Antibody variants modelled against a DUF3850 domain-containing protein

The target was a DUF3850 domain-containing protein from Flavobacteriales: MRVHELKVKQPFYDDLYFQKKSFEVRLNDRNYKKGDILHLKEFPKENFEKQTGLFREVIYILEGGEYGIKKDYVVLGLKKIEIK

The starting antibody Fv, with heavy (H:) and light (L:) chains each numbered sequentially, was: VH: DVQLQESGPSLVKPSQTLSLTCSVTGDSSILGFWSWIRKFPGNRLEYMGYVIISDITYYNPSLKSRISITRDTSKNQYYLDLNSVTTEDTATYYCANPDSDYWGQGTLVTVSA VL: DIVLTQSPATLSVTPGNSVSLSCRASQSIKRNLHWYQQKSHESPRLLIKYASESLSGIPSRFSGSGSGTDFTLSINSVETEDFGMYFCQQDYDTPLTFGGGTKLEIK

Modelled complex:
Amino acid sequence: MRVHELKVKQPFYDDLYFQKKSFEVRLNDRNYKKGDILHLKEFPKENFEKQTGLFREVIYILEGGEYGIKKDYVVLGLKKIEIK
Amino acid sequence: DVQLQESGPSLVKPSQTLSLTCSVTGDSSILGFWSWIRKFPGNRLEYMGYVIISDITYYNPSLKSRISITRDTSKNQYYLDLNSVTTEDTATYYCANPDSDYWGQGTLVTVSA
Amino acid sequence: DIVLTQSPATLSVTPGNSVSLSCRASQSIKRNLHWYQQKSHESPRLLIKYASESLSGIPSRFSGSGSGTDFTLSINSVETEDFGMYFCQQDYDTPLTFGGGTKLEIK
């Protein structure tokens, strides 16, 4: 399990925060695997590196090349992480 | 602002358990995971593992079942336990969140009879 | 395991000159490579993440490039505070591994 930092612009950041959006469409340059963690950070944002951001678990991966999605892209299905 | 500080023994005997504490002060809400990294004599770094906010852990397989990383959120403390140490475990140990560039000062632990 | 090979092991430079530090991966790691600096008696510091993304506050003389298996950290016009160790690290796959480091020292 790895943690991937990703920049997310508005309004998608808020949509992820409020769980209106539960997926990400990304160029597959990170070797995403199920069980990996996305650390989603709002961008642009003042003091970008120090923000809390959002943590989401990758629970599904749709490889590109179907449904009009470019071959080098993936769709990541996301689940909210339980904080203990 | 966040500060991390390692504490624990500076000398441990072979076959014992090395136990270190990382104390976090300041606004720790920006940390989503807590890593342990060590630097051996000769300037070689090893990524030992981390624990994330859901208490799921990653451990370097080279440490096998010898390593445990745990946390106590009530004390804002994070722990490293390394069992059955040998002289090869002599190193400076860092607690860190490298992605946000937060590091403790490091603590030298010597394993010697 | 993914092995990162850094070269040269030691690089001697006169301040004001520019240098390039190499990190080679044993397999493609795409852009999952990060660069750290560690000066004597200090904790490590993250300089570059994801091959080329500089952190806020890192001097502009530091830059990263490369993808796949070959990566470079460039320091344009080295300053005296730049001497120390430089490490690459990958998180493309587990275990997470560091390179062996390059020591940057005064010529």

All structures and outcomes described here were computed rather than measured, and real binding may differ.

The first candidate, H:Ile52→Val/L:Leu96→Trp, was predicted to bind far worse than the starting design. H:Ile52 in CDR-H2 had rested against target Met1 and Ile37, while L:Leu96 in CDR-L3 had only grazed target Arg2. The variant could not be placed reliably on the target, so no new contacts could be read, and the starting design remained the running best.

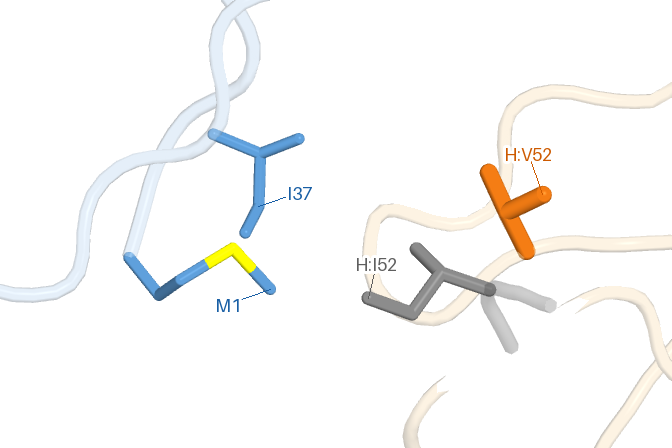
H:Ile52→Val near target Met1 and Ile37, with the old side chain in gray, the new one in orange and target residues in blue. Only one of the repeated predictions is pictured each time, with dashes for its possible hydrogen bonds; the description keeps to bonds found in a majority of the models.

With L:Asp91→Asn/L:Thr94→Glu engineered into CDR-L3, the target was predicted to find the binder a far tighter partner. Both original residues had made little contact with the target's N-terminus. L:Asn91 now lay against target Arg2 and formed a backbone hydrogen bond with it, while L:Glu94 contacted Met1 and Arg2 and hydrogen-bonded to the Met1 backbone. H:Phe33 also gained contact with target Val3, and L:Asn32 bonded to the backbone of target Asp29. Moving the negative charge from position 91 to 94 may have better suited this positively charged terminus. Both replacements were carried forward.

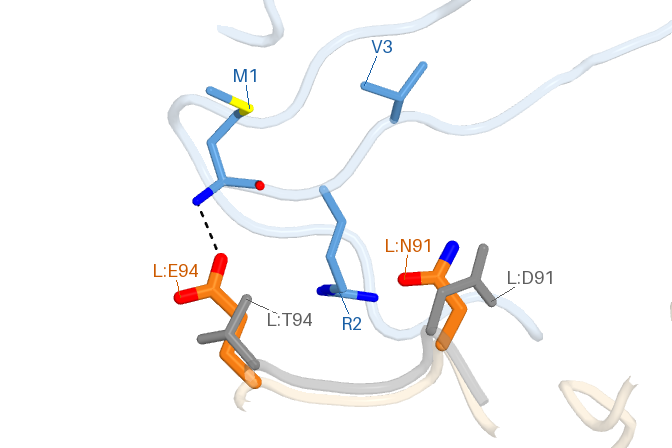
L:Asp91→Asn/L:Thr94→Glu with target Met1, Arg2 and Val3.

Given L:Tyr50→Trp/L:Tyr92→Thr, the variant was expected to fall far short of the running best. At position 50 in CDR-L2, tryptophan stayed against target Arg30 but lost the hydrogen bond that tyrosine had made to it. At position 92, threonine retained the contacts with target Asn31 but not the backbone bond to Arg2. L:Asn32 also lost contact with Arg30, and a new bond from L:Asp93 to Asn31 evidently did not compensate. Either replacement could have been responsible.

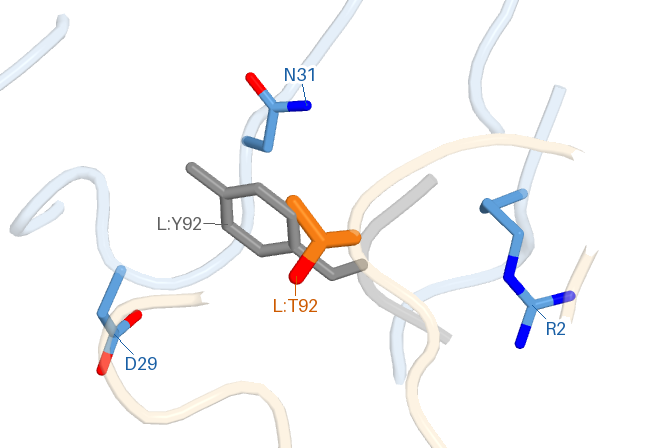
L:Tyr92→Thr with target Arg2, Asp29 and Asn31.

Predicted binding after L:Tyr92→Phe was essentially unchanged. Phenylalanine preserved both the backbone hydrogen bonds to target Arg2 and Asn31 and the close contact with Asn31. The tyrosine hydroxyl therefore appeared dispensable here, although removing it offered no advantage, and tyrosine was retained.

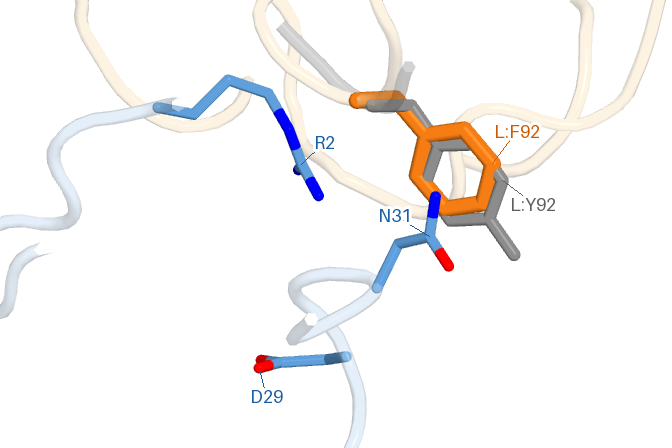
L:Tyr92→Phe with target Arg2, Asp29 and Asn31.

The binder with H:Ile56→Tyr was modelled as comparable to the running best. Isoleucine at this CDR-H2 position had lain against target Met1, whereas tyrosine only brushed Met1 and Glu57. That contact seemed to contribute little, and the replacement was not adopted.

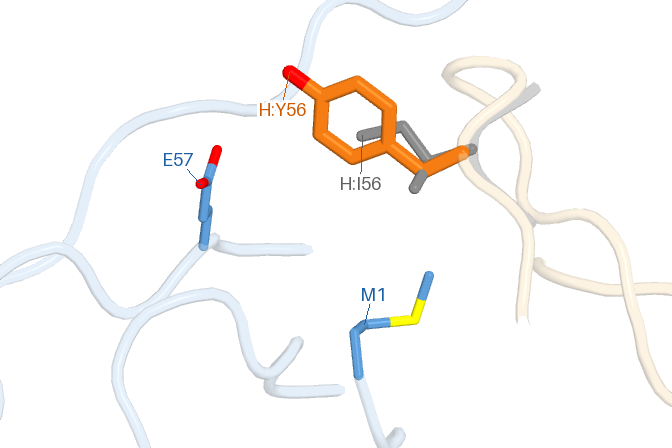
H:Ile56→Tyr with target Met1 and Glu57.

The combination H:Ser54→Gly/L:Asn91→Asp worsened predicted binding. Position 54 in CDR-H2 remained at the fringe of the target's C-terminal residues, and neighbouring H:Ile53 lost its backbone bond to target Lys84. L:Asp91 kept the backbone bond to target Arg2 but no longer nestled against that residue. Elsewhere, H:Phe33 exchanged target Val3 for Phe55, L:Asn32 lost its bond to target Asp29, and H:Asp99 came near the like-charged target Glu5. The pair was set aside.

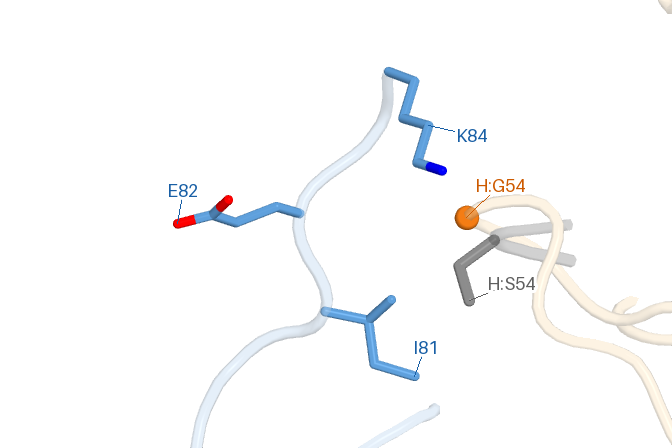
H:Ser54→Gly with target Ile81, Glu82 and Lys84.

When L:Lys30→Thr/L:Asn91→Glu was introduced, the model made the binder a looser partner for the target. In CDR-L1, threonine still touched target Asp29 but hydrogen-bonded to its backbone instead of that of Asn28. L:Glu91, like aspartate before it, retained only the backbone bond to target Arg2. An acid at position 91 may have been unfavourable, but so may the removal of a positive charge beside Asp29.

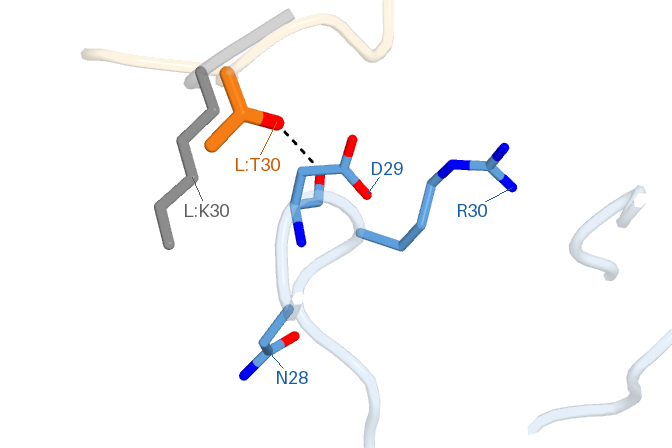
L:Lys30→Thr with target Asn28, Asp29 and Arg30.

Given H:Ser54→Gly alone, the variant was expected to surpass the running best, and it took its place. The contacts did not explain the gain: glycine, like serine, only skimmed target Ile81, Glu82 and Lys84, and H:Ile53 again lost its bond to Lys84. Glycine can adopt backbone angles that other residues disfavour, which may have eased the CDR-H2 turn. The result also pointed to L:Asn91→Asp as the harmful member of the earlier pair.

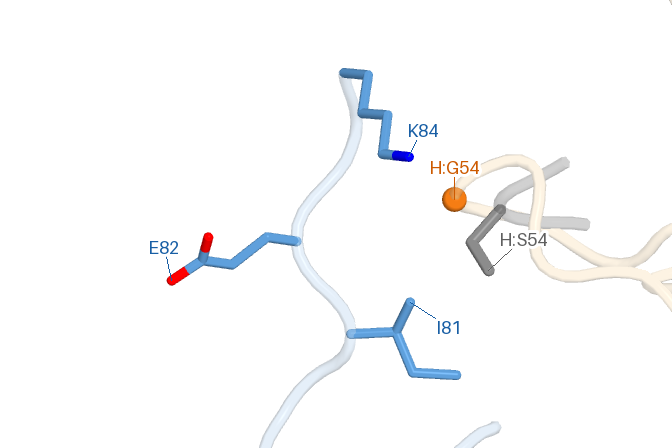
H:Ser54→Gly on its own, with target Ile81, Glu82 and Lys84.

After L:Ser56→Glu, computed binding stayed about the same. Serine in CDR-L2 had been in marginal contact with target Glu49, and glutamate made no persistent contact, perhaps because like charges kept apart. L:Lys49 gained a salt bridge to Glu49 without net benefit, and serine was kept.

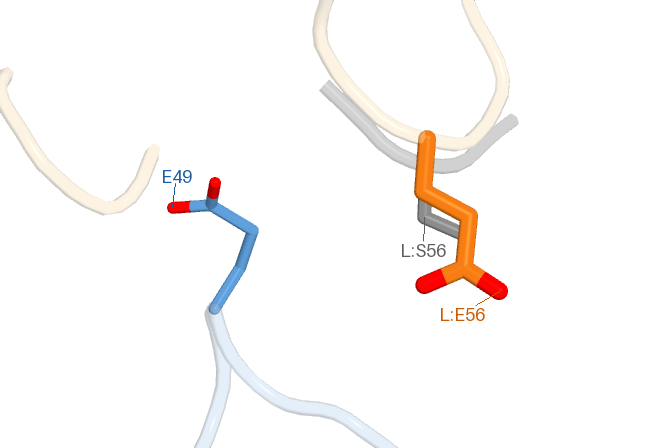
L:Ser56→Glu with target Glu49.

The binder carrying only H:Ile52→Val was predicted to be on a par with the running best. Valine, though shorter, still reached the hydrophobic side chains of target Met1 and Ile37, and L:Asn91 gained contacts with target Arg2 and Val3. Isoleucine was retained. This tolerance suggested that the bulky L:Leu96→Trp had caused the first candidate's failure, although the background had since changed.

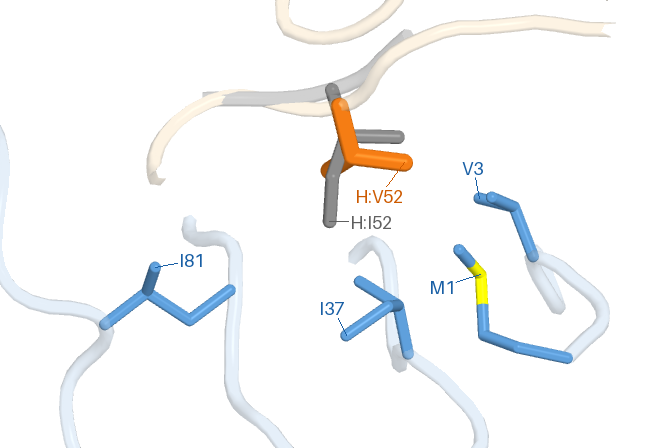
H:Ile52→Val with target Met1, Val3, Ile37 and Ile81.

The replacement H:Ile30→Met left predicted binding much as it was. Isoleucine in CDR-H1 had lightly touched target Lys50, Gln51 and Thr52, and methionine did the same with Lys50 and Thr52. Neither side chain appeared to engage this polar edge appreciably, and the running best stood.

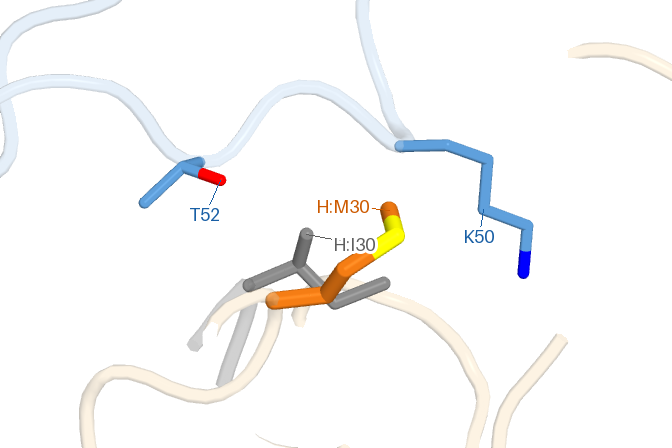
H:Ile30→Met with target Lys50 and Thr52.

With L:Asn32→Val/L:Glu53→Trp built in, the target was expected to find a tighter partner. L:Glu53 in CDR-L2 had formed a salt bridge with target Lys7 but also lay near the like-charged Glu5. Tryptophan rested against both, plausibly removing repulsion while covering their aliphatic stems. L:Val32 in CDR-L1 kept the contact with target Arg30 and gave up the hydrogen bond to Asp29. L:Asn91 gained contact with target Arg2 and a bond to the Val3 backbone, while H:Ser100 lost its bond to target Lys50. The two replacements, whose contributions could not be separated, entered the running best together.

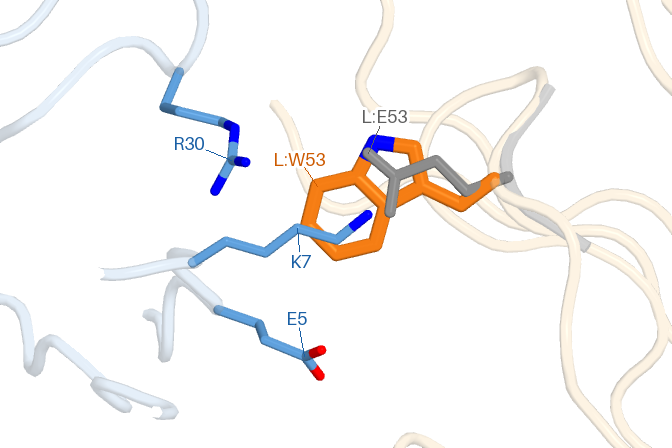
L:Glu53→Trp with target Glu5, Lys7 and Arg30.

Given H:Tyr102→Lys, the variant was expected roughly to equal the running best. Tyrosine in CDR-H3 had scarcely reached target Lys50, and lysine had no lasting contact with the target. The position appeared peripheral and was left as tyrosine.

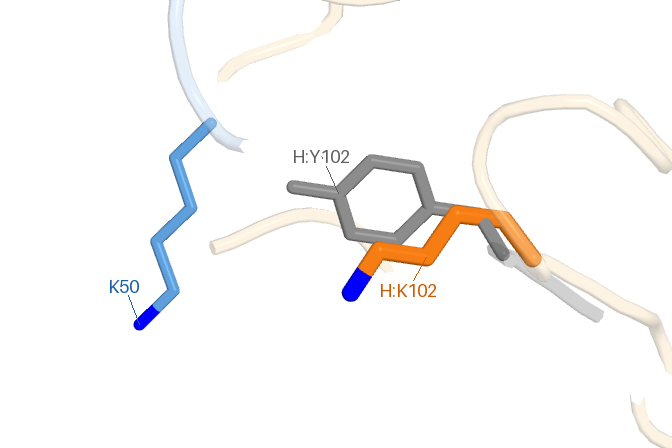
H:Tyr102→Lys with target Lys50.

Predicted binding after L:Lys49→Tyr was greatly reduced. This framework lysine had formed a salt bridge with target Glu5, despite lying near target Lys41. With tyrosine, the model found no dependable binding arrangement. Loss of the charge pair was a likely cause, though crowding by the ring could not be excluded, and lysine was retained.

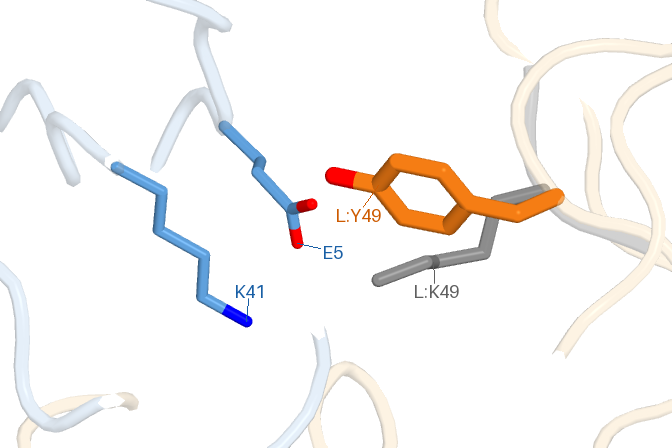
L:Lys49→Tyr, superposed on the earlier design's pose, with target Glu5 and Lys41.

The binder with L:Glu94→Tyr was modelled as far weaker than the running best. Glutamate had bonded to the backbone of target Met1 and lain against Arg2. Tyrosine contacted both residues and bonded to both backbones, although H:Tyr50 lost contact with target Val3. The contacts alone hardly accounted for so large a decline. A negative charge near Arg2 and the N-terminus may have mattered more than added surface, and glutamate stayed.

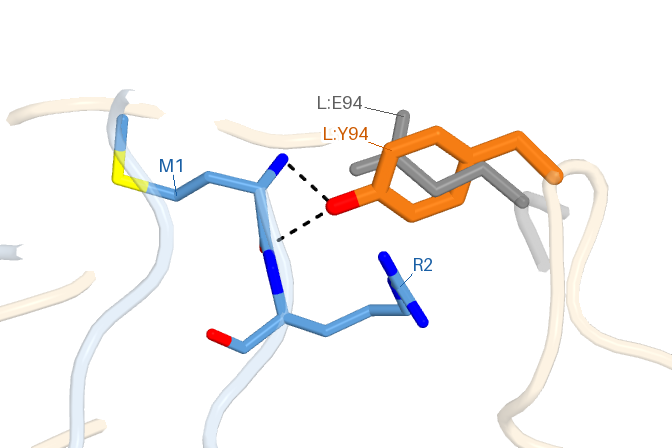
L:Glu94→Tyr with target Met1 and Arg2.

The pair L:Tyr50→Trp/L:Trp53→Gln lowered predicted binding and was not kept. L:Trp50 still lay against target Glu5 and Arg30 but lacked the hydrogen bonds that tyrosine had made to the Glu5 backbone and to Arg30. L:Gln53 merely grazed target Lys7, where tryptophan had covered both Glu5 and Lys7. CDR-L2 thus lost polar and nonpolar contacts at once, and either loss may have mattered.

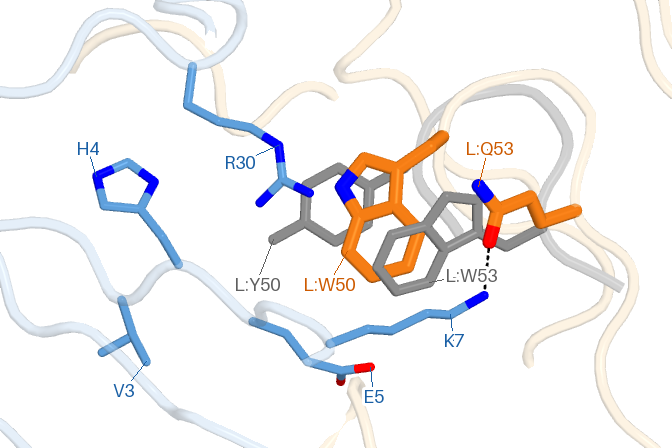
L:Tyr50→Trp/L:Trp53→Gln with target Val3, His4, Glu5, Lys7 and Arg30.

Once H:Ser100→Glu/L:Lys49→Thr was engineered in, the binder was predicted to be a far looser partner. H:Ser100 in CDR-H3 had made only faint contacts. Glutamate gained a salt bridge to target Lys41 and a backbone bond to Lys50, but approached the like-charged Glu5. L:Thr49 made no sustained contact, so the salt bridge to Glu5 disappeared, and L:Trp53 also came away from that residue. The pair was dropped. Its outcome agreed with a need for positive charge opposite Glu5, without isolating that effect.

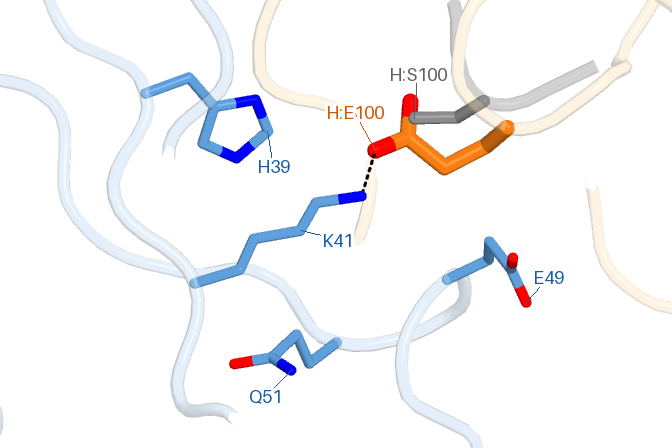
H:Ser100→Glu with target His39, Lys41, Glu49 and Gln51.

Given H:Thr57→Ser/L:Tyr92→Asp, the variant was expected to fall short of the running best. Position 57 in CDR-H2 remained only loosely in touch with target Met1. L:Asp92 kept the backbone bond to target Arg2 but lost the bond to Asn31 and the ring's contacts with Arg30 and Asn31. H:Ile52 also parted from Met1, and L:Glu94 from Arg2. Loss of the ring seemed the likelier cause, though it was not tested alone.

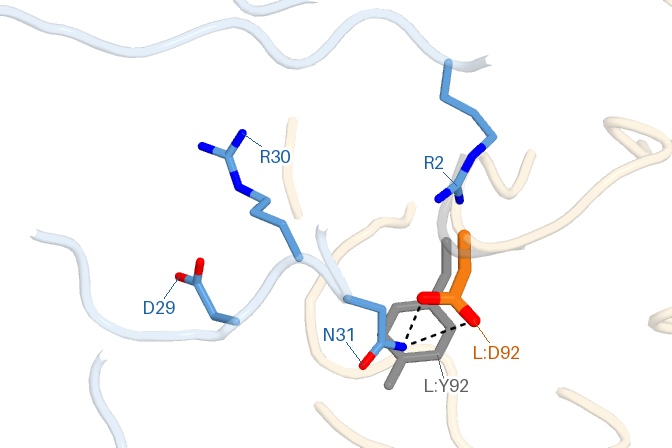
L:Tyr92→Asp with target Arg2, Asp29, Arg30 and Asn31.

The best design overall carried H:Ser54→Gly/L:Asn32→Val/L:Glu53→Trp/L:Asp91→Asn/L:Thr94→Glu. It was predicted to bind far better than the starting design, with a confidently modelled interface.

Its sequence was: VH: DVQLQESGPSLVKPSQTLSLTCSVTGDSSILGFWSWIRKFPGNRLEYMGYVIIGDITYYNPSLKSRISITRDTSKNQYYLDLNSVTTEDTATYYCANPDSDYWGQGTLVTVSA VL: DIVLTQSPATLSVTPGNSVSLSCRASQSIKRVLHWYQQKSHESPRLLIKYASWSLSGIPSRFSGSGSGTDFTLSINSVETEDFGMYFCQQNYDEPLTFGGGTKLEIK

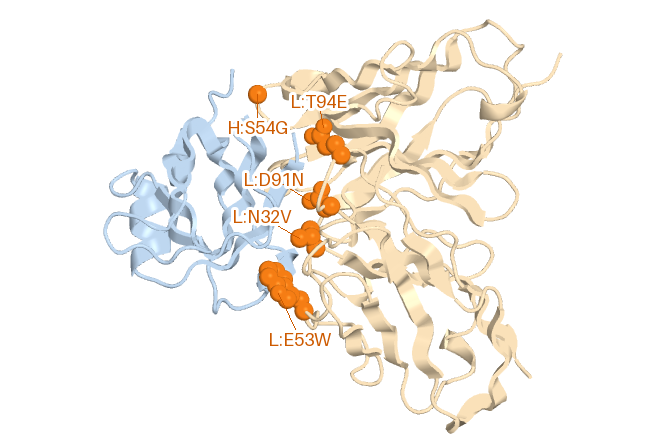
The whole final complex, with the target in pale blue, the binder in pale orange and side chains that differ from the start as orange spheres.

Taken together, the predictions favoured a binder that held the target's N-terminal segment and its Asn28 to Asn31 loop largely through the light chain. Around target Met1 to Val3, they favoured a neutral amide at L:91 and glutamate at L:94, supported by the heavy chain's H:Phe33, H:Tyr50 and a branched aliphatic residue at H:52. Around target Glu5, Lys7 and Arg30, they favoured lysine at L:49, a hydrogen-bonding tyrosine at L:50, and tryptophan at L:53 together with valine at L:32. Either tyrosine or phenylalanine served at L:92 beside target Asn31, and glycine was preferred to serine at H:54.

The clearest changes to avoid were tyrosine at L:49 or L:94, each of which sharply lowered predicted binding on its own. Evidence from combined replacements also argued, less directly, against acids at L:91, small polar residues at L:92, threonine at L:49 and tryptophan at L:50 or L:96. The replacements tried at H:30, H:56, H:102 and L:56 made little predicted difference.